User: What is the target, and where does the binder sit?

Model: It is a CBS domain-containing protein from Chloroflexota, possibly a single domain of it. The binder, a nanobody, meets a patch of strands, loops and helix, mainly through CDR2 and CDR3.

User: Here are the sequences, each numbered sequentially rather than by an antibody scheme.

Target: MEVLMNYHLTAQEIMQTEIASISGNASVREAVLAMRYNGTRSLLVFLSDDTKTYGIISYTDVVHKVLAEGKDASQVLVRSIATIPAHTILADTTIQYIAQVFREHNIGHAPVLDEKHRVIGVVSMTDLITEGISEPE

Starting nanobody: EVQLQASGGGLVQPGGSLRLSCAASGIDLSFYALSWYRQAPGKQREVVATISADGTTDYQDSVEGRFTISRDMAKNTVYLQMNSLKPEDTAVYFCNAENIFYYGENYWGQGTQVTVSS

Here is the predicted structure of the unmutated complex.
């Protein structure tokens, strides 16, 4: 069996472009339901009172900051547990470097920015593995 | 067309109470988080209380236990009950409605003045 190591692929080539998002003023319960509906384990978090800052909330945040603390997801707002600001990745960043950033910051998801600093997608650990380690067709 | 109409501000003595109302038209509150913000002279606008689309509430530490945000879905109105008012609560209060899923779809009411002094 042979595998291909695709270290040269970039964030923009592997990212998910269908970006699911949620307000920081939503409840964590609403965020979990939105992640289930969209088939994702993270959401981009927007703040109406800070239009230049993006956050991210993931299942890991909910597990660590809600479940592990014995809290009720319908009693916590997204903005109180999300990572704000989110750690971002530039569109031309390669898989190896994205993986290093994920390890350094202990994250599994990051918004991808273009040269104008606009969010164009989200890259995940799943994207890194699925696209970075492939089998020949 | 979306409109938010805030009312209920006024002058009260310390320890007094006021109830702010924000009547919404043109939106379905079940898709919006509603917040009260305040801005005192020379200070940045700050969030005071939020009620999410599913009814989850959150408060600034300085008002928790004294202020209660609520809503009446039949009247499409959000309220801020302010009890045990202090001079530091003096500010212009604004209501905001924000769609919880779509960035940029949010609305502001006009300010209403709350003044707490003896």
């Amino acid at each position: 069996m042979e595998v291909l190591m695709n270290y040269h692929l970039t964030a923009q080539e592997i990212m998910q472009t269908e970006i699911a998002s949620i307000s920081g003023n939503a409840s964590v319960r609403e965020a979990v339901l939105a992640m289930r509906y969209n088939g994702t384990r993270s959401l981009l978090v927007f703040l109406s009172d800070d239009t230049k800052t993006y956050g991210i909330i993931s299942y890991t945040d909910v597990v660590h900051k809600v479940l592990a603390e014995g809290k009720d997801a319908s009693q916590v707002l997204v903005r109180s547990i999300a990572t704000i600001p989110a750690h971002t990745i530039l569109a031309d960043t390669t898989i190896q470097y994205i993986a290093q950033v994920f390890r350094e910051h202990n994250i599994g998801h990051a918004p991808v920015l273009d040269e104008k600093h606009r969010v164009i997608g989200v890259v995940s650990m799943t994207d890194l593995i699925t696209e970075g380690i492939s089998e020949p067709e | 067309e979306v409109q938010l109409q805030a009312s209920g501000g006024g002058l009260v003595q310390p320890g007094g109470s006021l109830r702010l109302s924000c009547a919404a038209s043109g939106i379905d509150l079940s898709f919006y988080a509603l917040s009260w913000y305040r801005q005192a002279p020379g200070k940045q606008r700050e969030v005071v209380a939020t009620i999410s689309a599913d009814g989850t509430t959150d408060y600034q530490d300085s008002v928790e236990g004294r202020f209660t945000i609520s809503r009446d879905m039949a009247k499409n109105t959000v309220y801020l009950q302010m009890n045990s008012l202090k001079p530091e609560d003096t500010a212009v209060y604004f209501c905001n409605a924000e769609n919880i899923f779509y960035y940029g779809e949010n609305y502001w009411g006009q300010g209403t003045q709350v003044t707490v002094s003896s």

Model: All structures and effects here are computed, not measured. Each trial edits the parent sequence, the best design so far.

User: Take S52T/N96K/N99T/F101W. Binder S52 rests on target A26, N96 grazes S48, N99 grazes S23 and F46, and F101 hydrogen-bonds through its backbone to S21. Would this variant lose grip in the predictions?

Model: Yes, its predicted grip loosens greatly. No reliable binding pose emerges, and the blame cannot be assigned to any one edit.

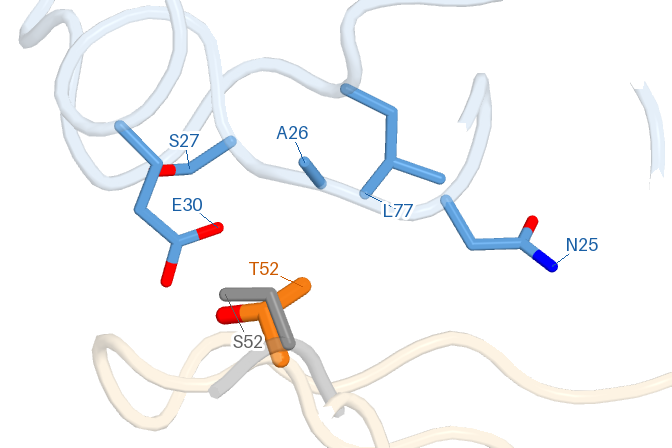
Binder edit S52T near target N25, A26, S27, E30 and L77, with the old side chain gray, the new one orange and target residues blue. Each close-up shows one of several predicted models, with close polar atoms joined by dashes; the description keeps to bonds found in a majority of the models.

User: In CDR2, binder A53 makes a backbone hydrogen bond to target E30. Tell me if A53L compromises predicted binding.

Model: No, predicted binding is about the same, and the parent sequence stays. Leucine keeps that bond, which needs no particular side chain. Elsewhere, binder W108 gains contact with target S48, while F101 loses its bond to S21.

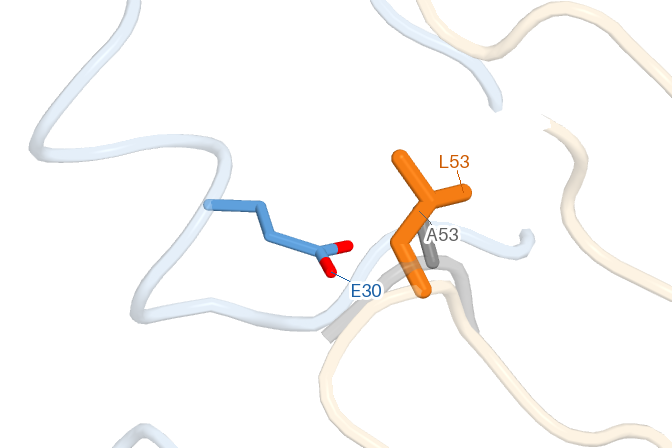
Binder edit A53L beside target E30.

User: Binder D58 lies against target L77. I100, in CDR3, bonds backbone to backbone with target S23 and touches A26 and E30. Is D58E/I100V predicted to be enhancing, neutral or detrimental?

Model: Detrimental to predicted affinity. E58 adds hydrogen bonds to target S80 and the L77 backbone, while the shorter V100 keeps S23 and A26 but no longer reaches E30. The lost packing may outweigh the new bonds, though neither edit is isolated.

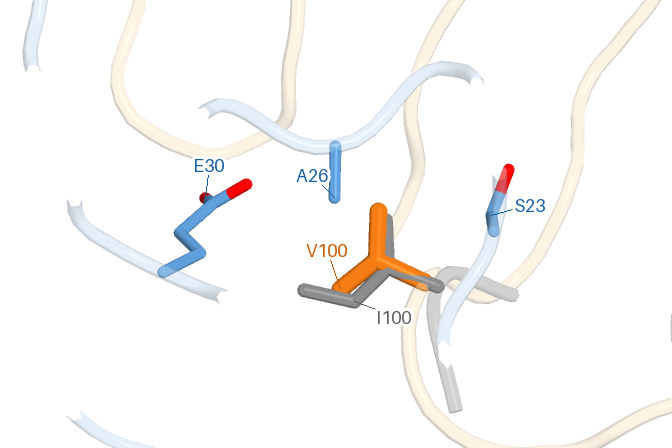
Binder edit I100V with target S23, A26 and E30.

User: Binder Y103, in CDR3, leans on target F46. Would Y103E weaken the modelled grip?

Model: No, the modelled grip tightens greatly, and this becomes the parent sequence. E103 still touches F46, and also contacts and hydrogen-bonds to target Y54. Binder N96 and N106 gain bonds to target S48, although the bonds from E98 to N25 and F101 to S21 disappear. Glutamate probably suits this spot because its methylenes can lie against a ring while its carboxylate accepts a hydrogen bond.

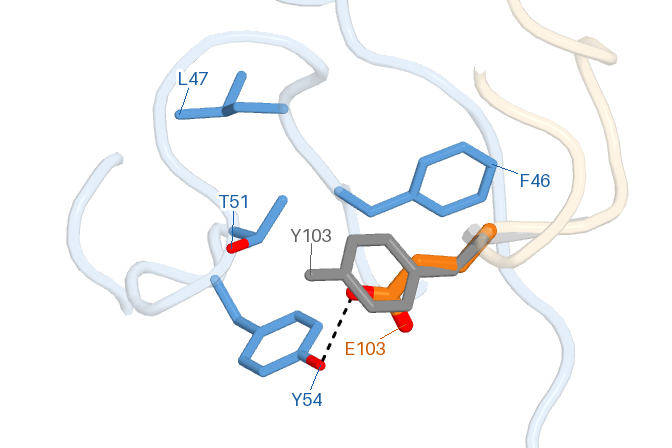
Binder edit Y103E with target F46, L47, T51 and Y54.

User: Binder I100 still holds target S23, A26 and E30. Does I100L compromise computed binding?

Model: Yes, computed binding suffers, so the edit is dropped. Leucine keeps the same partners, binder S52 gains a bond to target E30, and F101 engages S21 and I22. These contacts do not explain the decline.

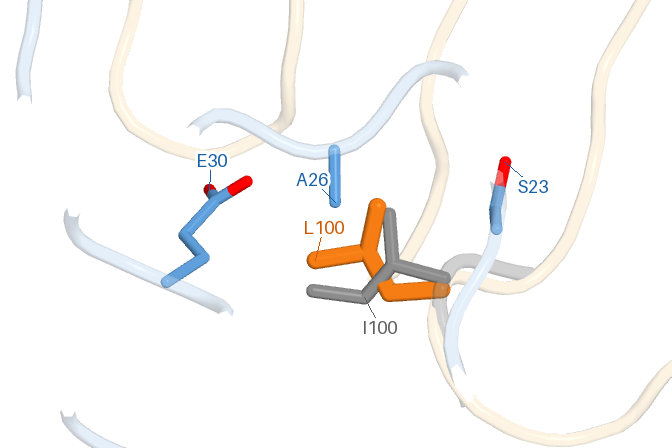
Binder edit I100L with target S23, A26 and E30.

User: Binder T56 touches target S27, S74 and Q75 and hydrogen-bonds to the S74 backbone. F101 only brushes S21, I22, A34 and F46. How would you classify the predicted effect of T56A/F101Y?

Model: Enhancing, by prediction, and both edits join the parent sequence. A56 sits against target Q75 and L77, and Y101 settles on I22. Binder D54 now nestles against S27 and S74, and E98 regains its bond to N25, though it loses packing on S23 and F46, and N96 loses its bond to S48. The smaller alanine may let CDR2 seat more closely, but the pair shares the credit.

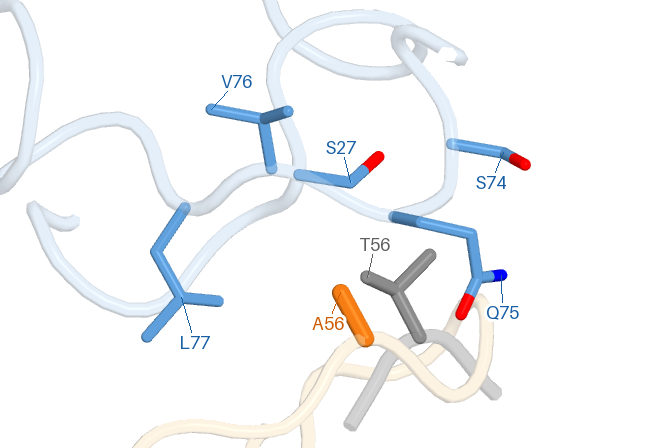
Binder edit T56A with target S27, S74, Q75, V76 and L77.

User: Binder A53 now only grazes target E30. Would A53T cost any predicted grip?

Model: No, the predicted grip stays about level, and the parent sequence is unchanged. T53 hydrogen-bonds to E30, but binder D54 loses its backbone bond to that residue and S52 leaves target A26. The gain and losses seem to cancel.

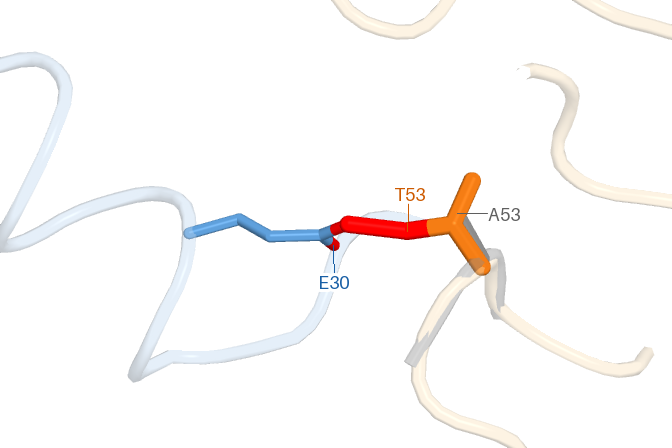
Binder edit A53T beside target E30.

User: Consider T50L/D54L/A56L/I100H. Binder T50 touches target N25, A56 touches Q75 and L77, and I100 holds S23, A26 and E30. D54 forms a salt bridge with R29, hydrogen-bonds to S27 and, through its backbone, E30, and touches S74. Is modelled binding compromised?

Model: Yes, modelled binding is badly compromised, with no dependable pose. Leucine cannot reproduce the salt bridge or side-chain hydrogen bond of D54, which is a plausible cause, but the other edits could contribute.

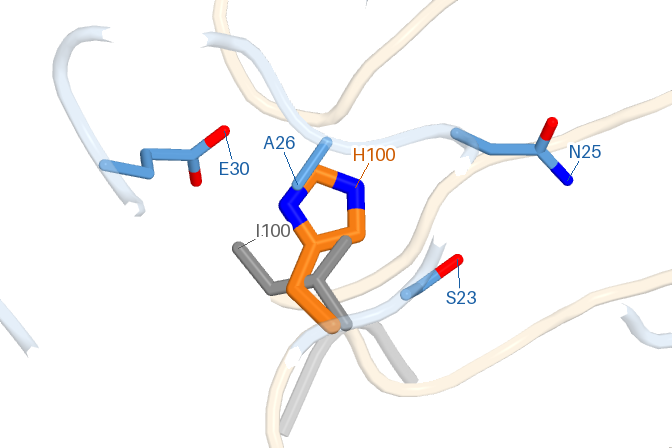
Binder edit I100H with target S23, N25, A26 and E30.

User: What about A56L/I100L/Y101F/Y102V? Binder A56 and I100 sit as before, Y101 rests on target I22, and Y102 skims F46. Is the prediction enhancing, neutral or detrimental?

Model: Predicted affinity falls, so detrimental. L56 adds target V76 and F101 adds A34, while L100 loses packing on S23 and E30, and V102 still skims F46. Binder A33, S52 and E98 lose contacts with N25, A26 and S48, respectively. Bulk at position 56 may displace the binder, though this trial cannot single it out.

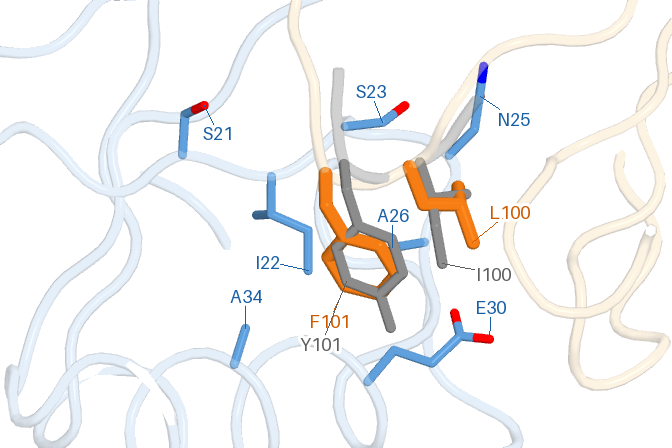
Binder edits I100L and Y101F with target S21, I22, S23, N25, A26, E30 and A34.

User: Binder D54 retains its network around target R29, E98 hydrogen-bonds to S23, N25 and S48, N99 brushes S23 and F46, and Y102 brushes F46. Would D54A/E98Y/N99V/Y102S loosen the expected grip?

Model: Yes, the expected grip is far weaker, and no trustworthy pose is found. Both acidic side chains with well-developed polar contacts are removed together, which likely matters, though their separate costs are unknown.

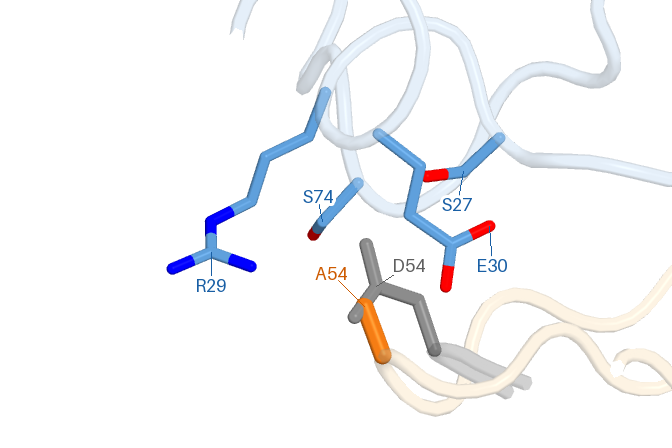
Binder edit D54A with target S27, R29, E30 and S74.

User: In F31S/A53G/I100L/Y102V, binder F31 has no lasting target contact, A53 grazes target E30, I100 holds S23, A26 and E30, and Y102 skims F46. Tell me if this compromises predicted binding.

Model: It doesn't; predicted binding strengthens, and all four edits enter the parent sequence. G53 makes a backbone bond to target E30, and binder Y101 gains A34. L100 keeps the S23 backbone bond but packs only against A26, while S31 and V102 add no contacts. Glycine's flexibility may help CDR2 approach E30. Since I100L is unfavorable alone in an earlier parent sequence, it may be carried by its companions or depend on them.

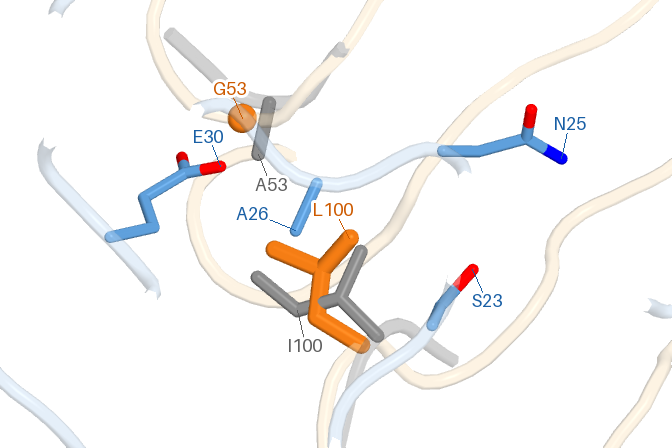
Binder edits I100L and A53G with target S23, N25, A26 and E30.

User: Binder A56 lies against target Q75 and L77. Classify the computed effect of A56N on affinity.

Model: Strongly detrimental, as computed. N56 keeps both neighbors and bonds to the target S74 backbone, but binder S52 loses A26, G53 loses its bond to E30, and D58 loses L77. The larger side chain probably shifts CDR2, which fits alanine also appearing in better designs than threonine or leucine.

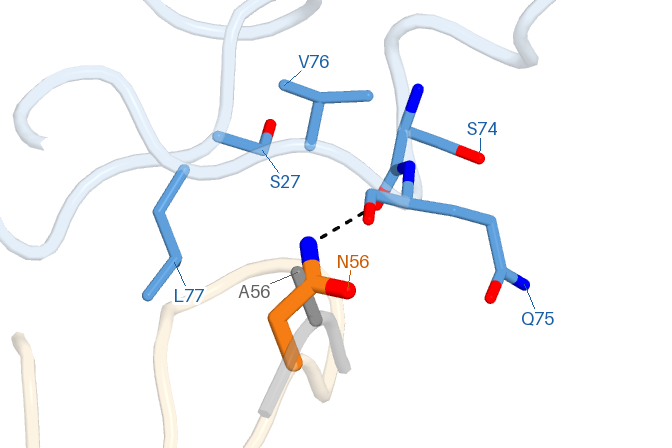
Binder edit A56N with target S27, S74, Q75, V76 and L77.

User: Binder N106 now makes only glancing contact with target S48. Would the modelled grip slip with N106Q?

Model: No, the modelled grip is much the same, so the parent sequence stands. Glutamine is equally marginal against S48, suggesting that a longer amide gains nothing here.

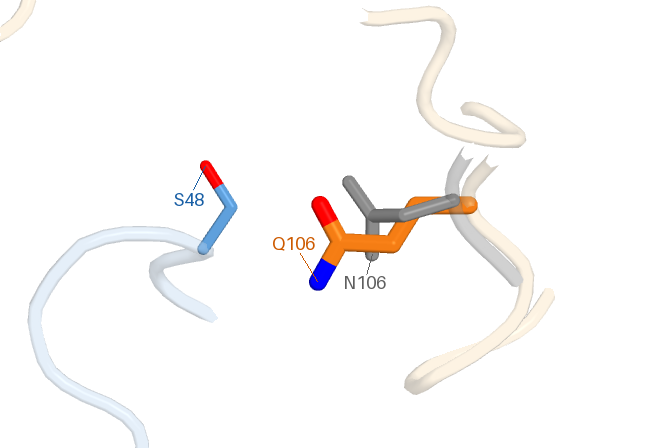
Binder edit N106Q beside target S48.

User: Binder G55 hardly meets target Q75, and L100 bonds to the S23 backbone and rests on A26. Does G55D/L100Y compromise expected binding?

Model: Yes, expected binding drops sharply. Y100 keeps those contacts and also touches and hydrogen-bonds to target E30, while D55 remains marginal. Binder D54 gains a backbone bond to Q75, but G53 and D54 lose their backbone bonds to E30, and D54 its packing there. The tyrosine may crowd CDR2 away from E30, or replacing glycine may strain the turn.

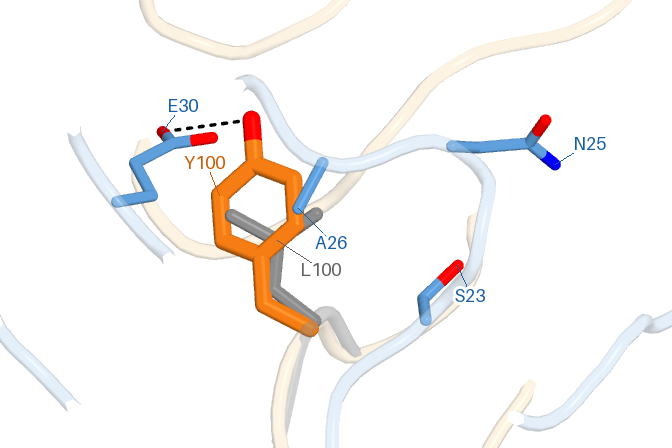
Binder edit L100Y with target S23, N25, A26 and E30.

User: Binder L34 has no stable target contact, and N106 grazes target S48. Is L34M/N106Q enhancing, neutral or detrimental in the predictions?

Model: Neutral for predicted affinity, and neither edit is kept. M34 makes no lasting contact and Q106 only grazes S48, which probably explains the lack of effect.

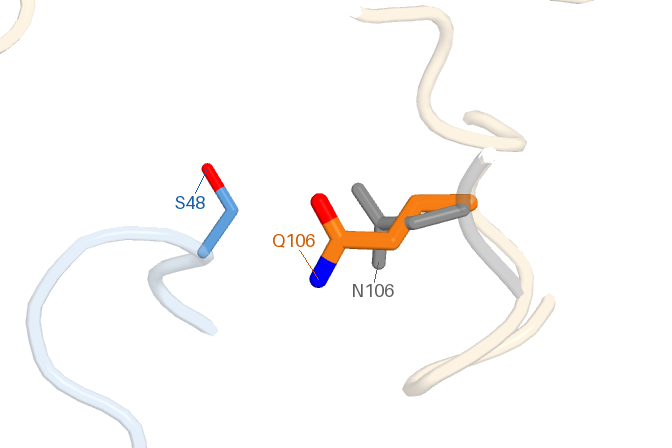
Binder edit N106Q, made alongside L34M, beside target S48.

User: Which design is best overall?

Model: The one carrying F31S/A53G/T56A/I100L/F101Y/Y102V/Y103E. It has a confidently modelled interface and is predicted to bind far better than the starting nanobody.

Its sequence: EVQLQASGGGLVQPGGSLRLSCAASGIDLSSYALSWYRQAPGKQREVVATISGDGATDYQDSVEGRFTISRDMAKNTVYLQMNSLKPEDTAVYFCNAENLYVEGENYWGQGTQVTVSS

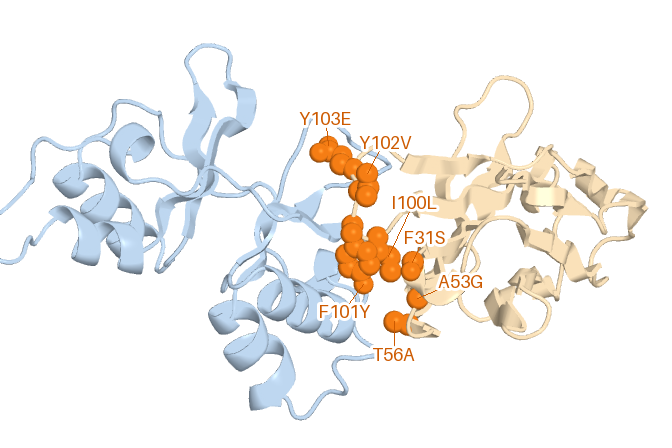
The final complex, with the target pale blue, the binder pale orange and side chains that differ from the start as orange spheres.

User: What does this target want from a binder?

Model: In CDR3, the predictions most clearly favor glutamate at binder position 103, against target F46 and Y54. They also favor keeping E98 for hydrogen bonds to S23, N25 and S48, and an aliphatic residue at 100, whose backbone pairs with S23. The best design has leucine there, although isoleucine wins the direct comparison. An aromatic residue at 101 covers I22 and A34.

In CDR2, the predictions favor D54 facing target R29 and S27, backbone bonds to E30, and a small residue at 56 against Q75 and L77. Position 53 tolerates several side chains, and conservative edits at 34 and 106 change little.

They argue against enlarging position 56 and, less certainly because those edits come in groups, against replacing D54, G55 or E98 or putting a ring at 100. A new hydrogen bond is not expected to help when it costs the surrounding contacts.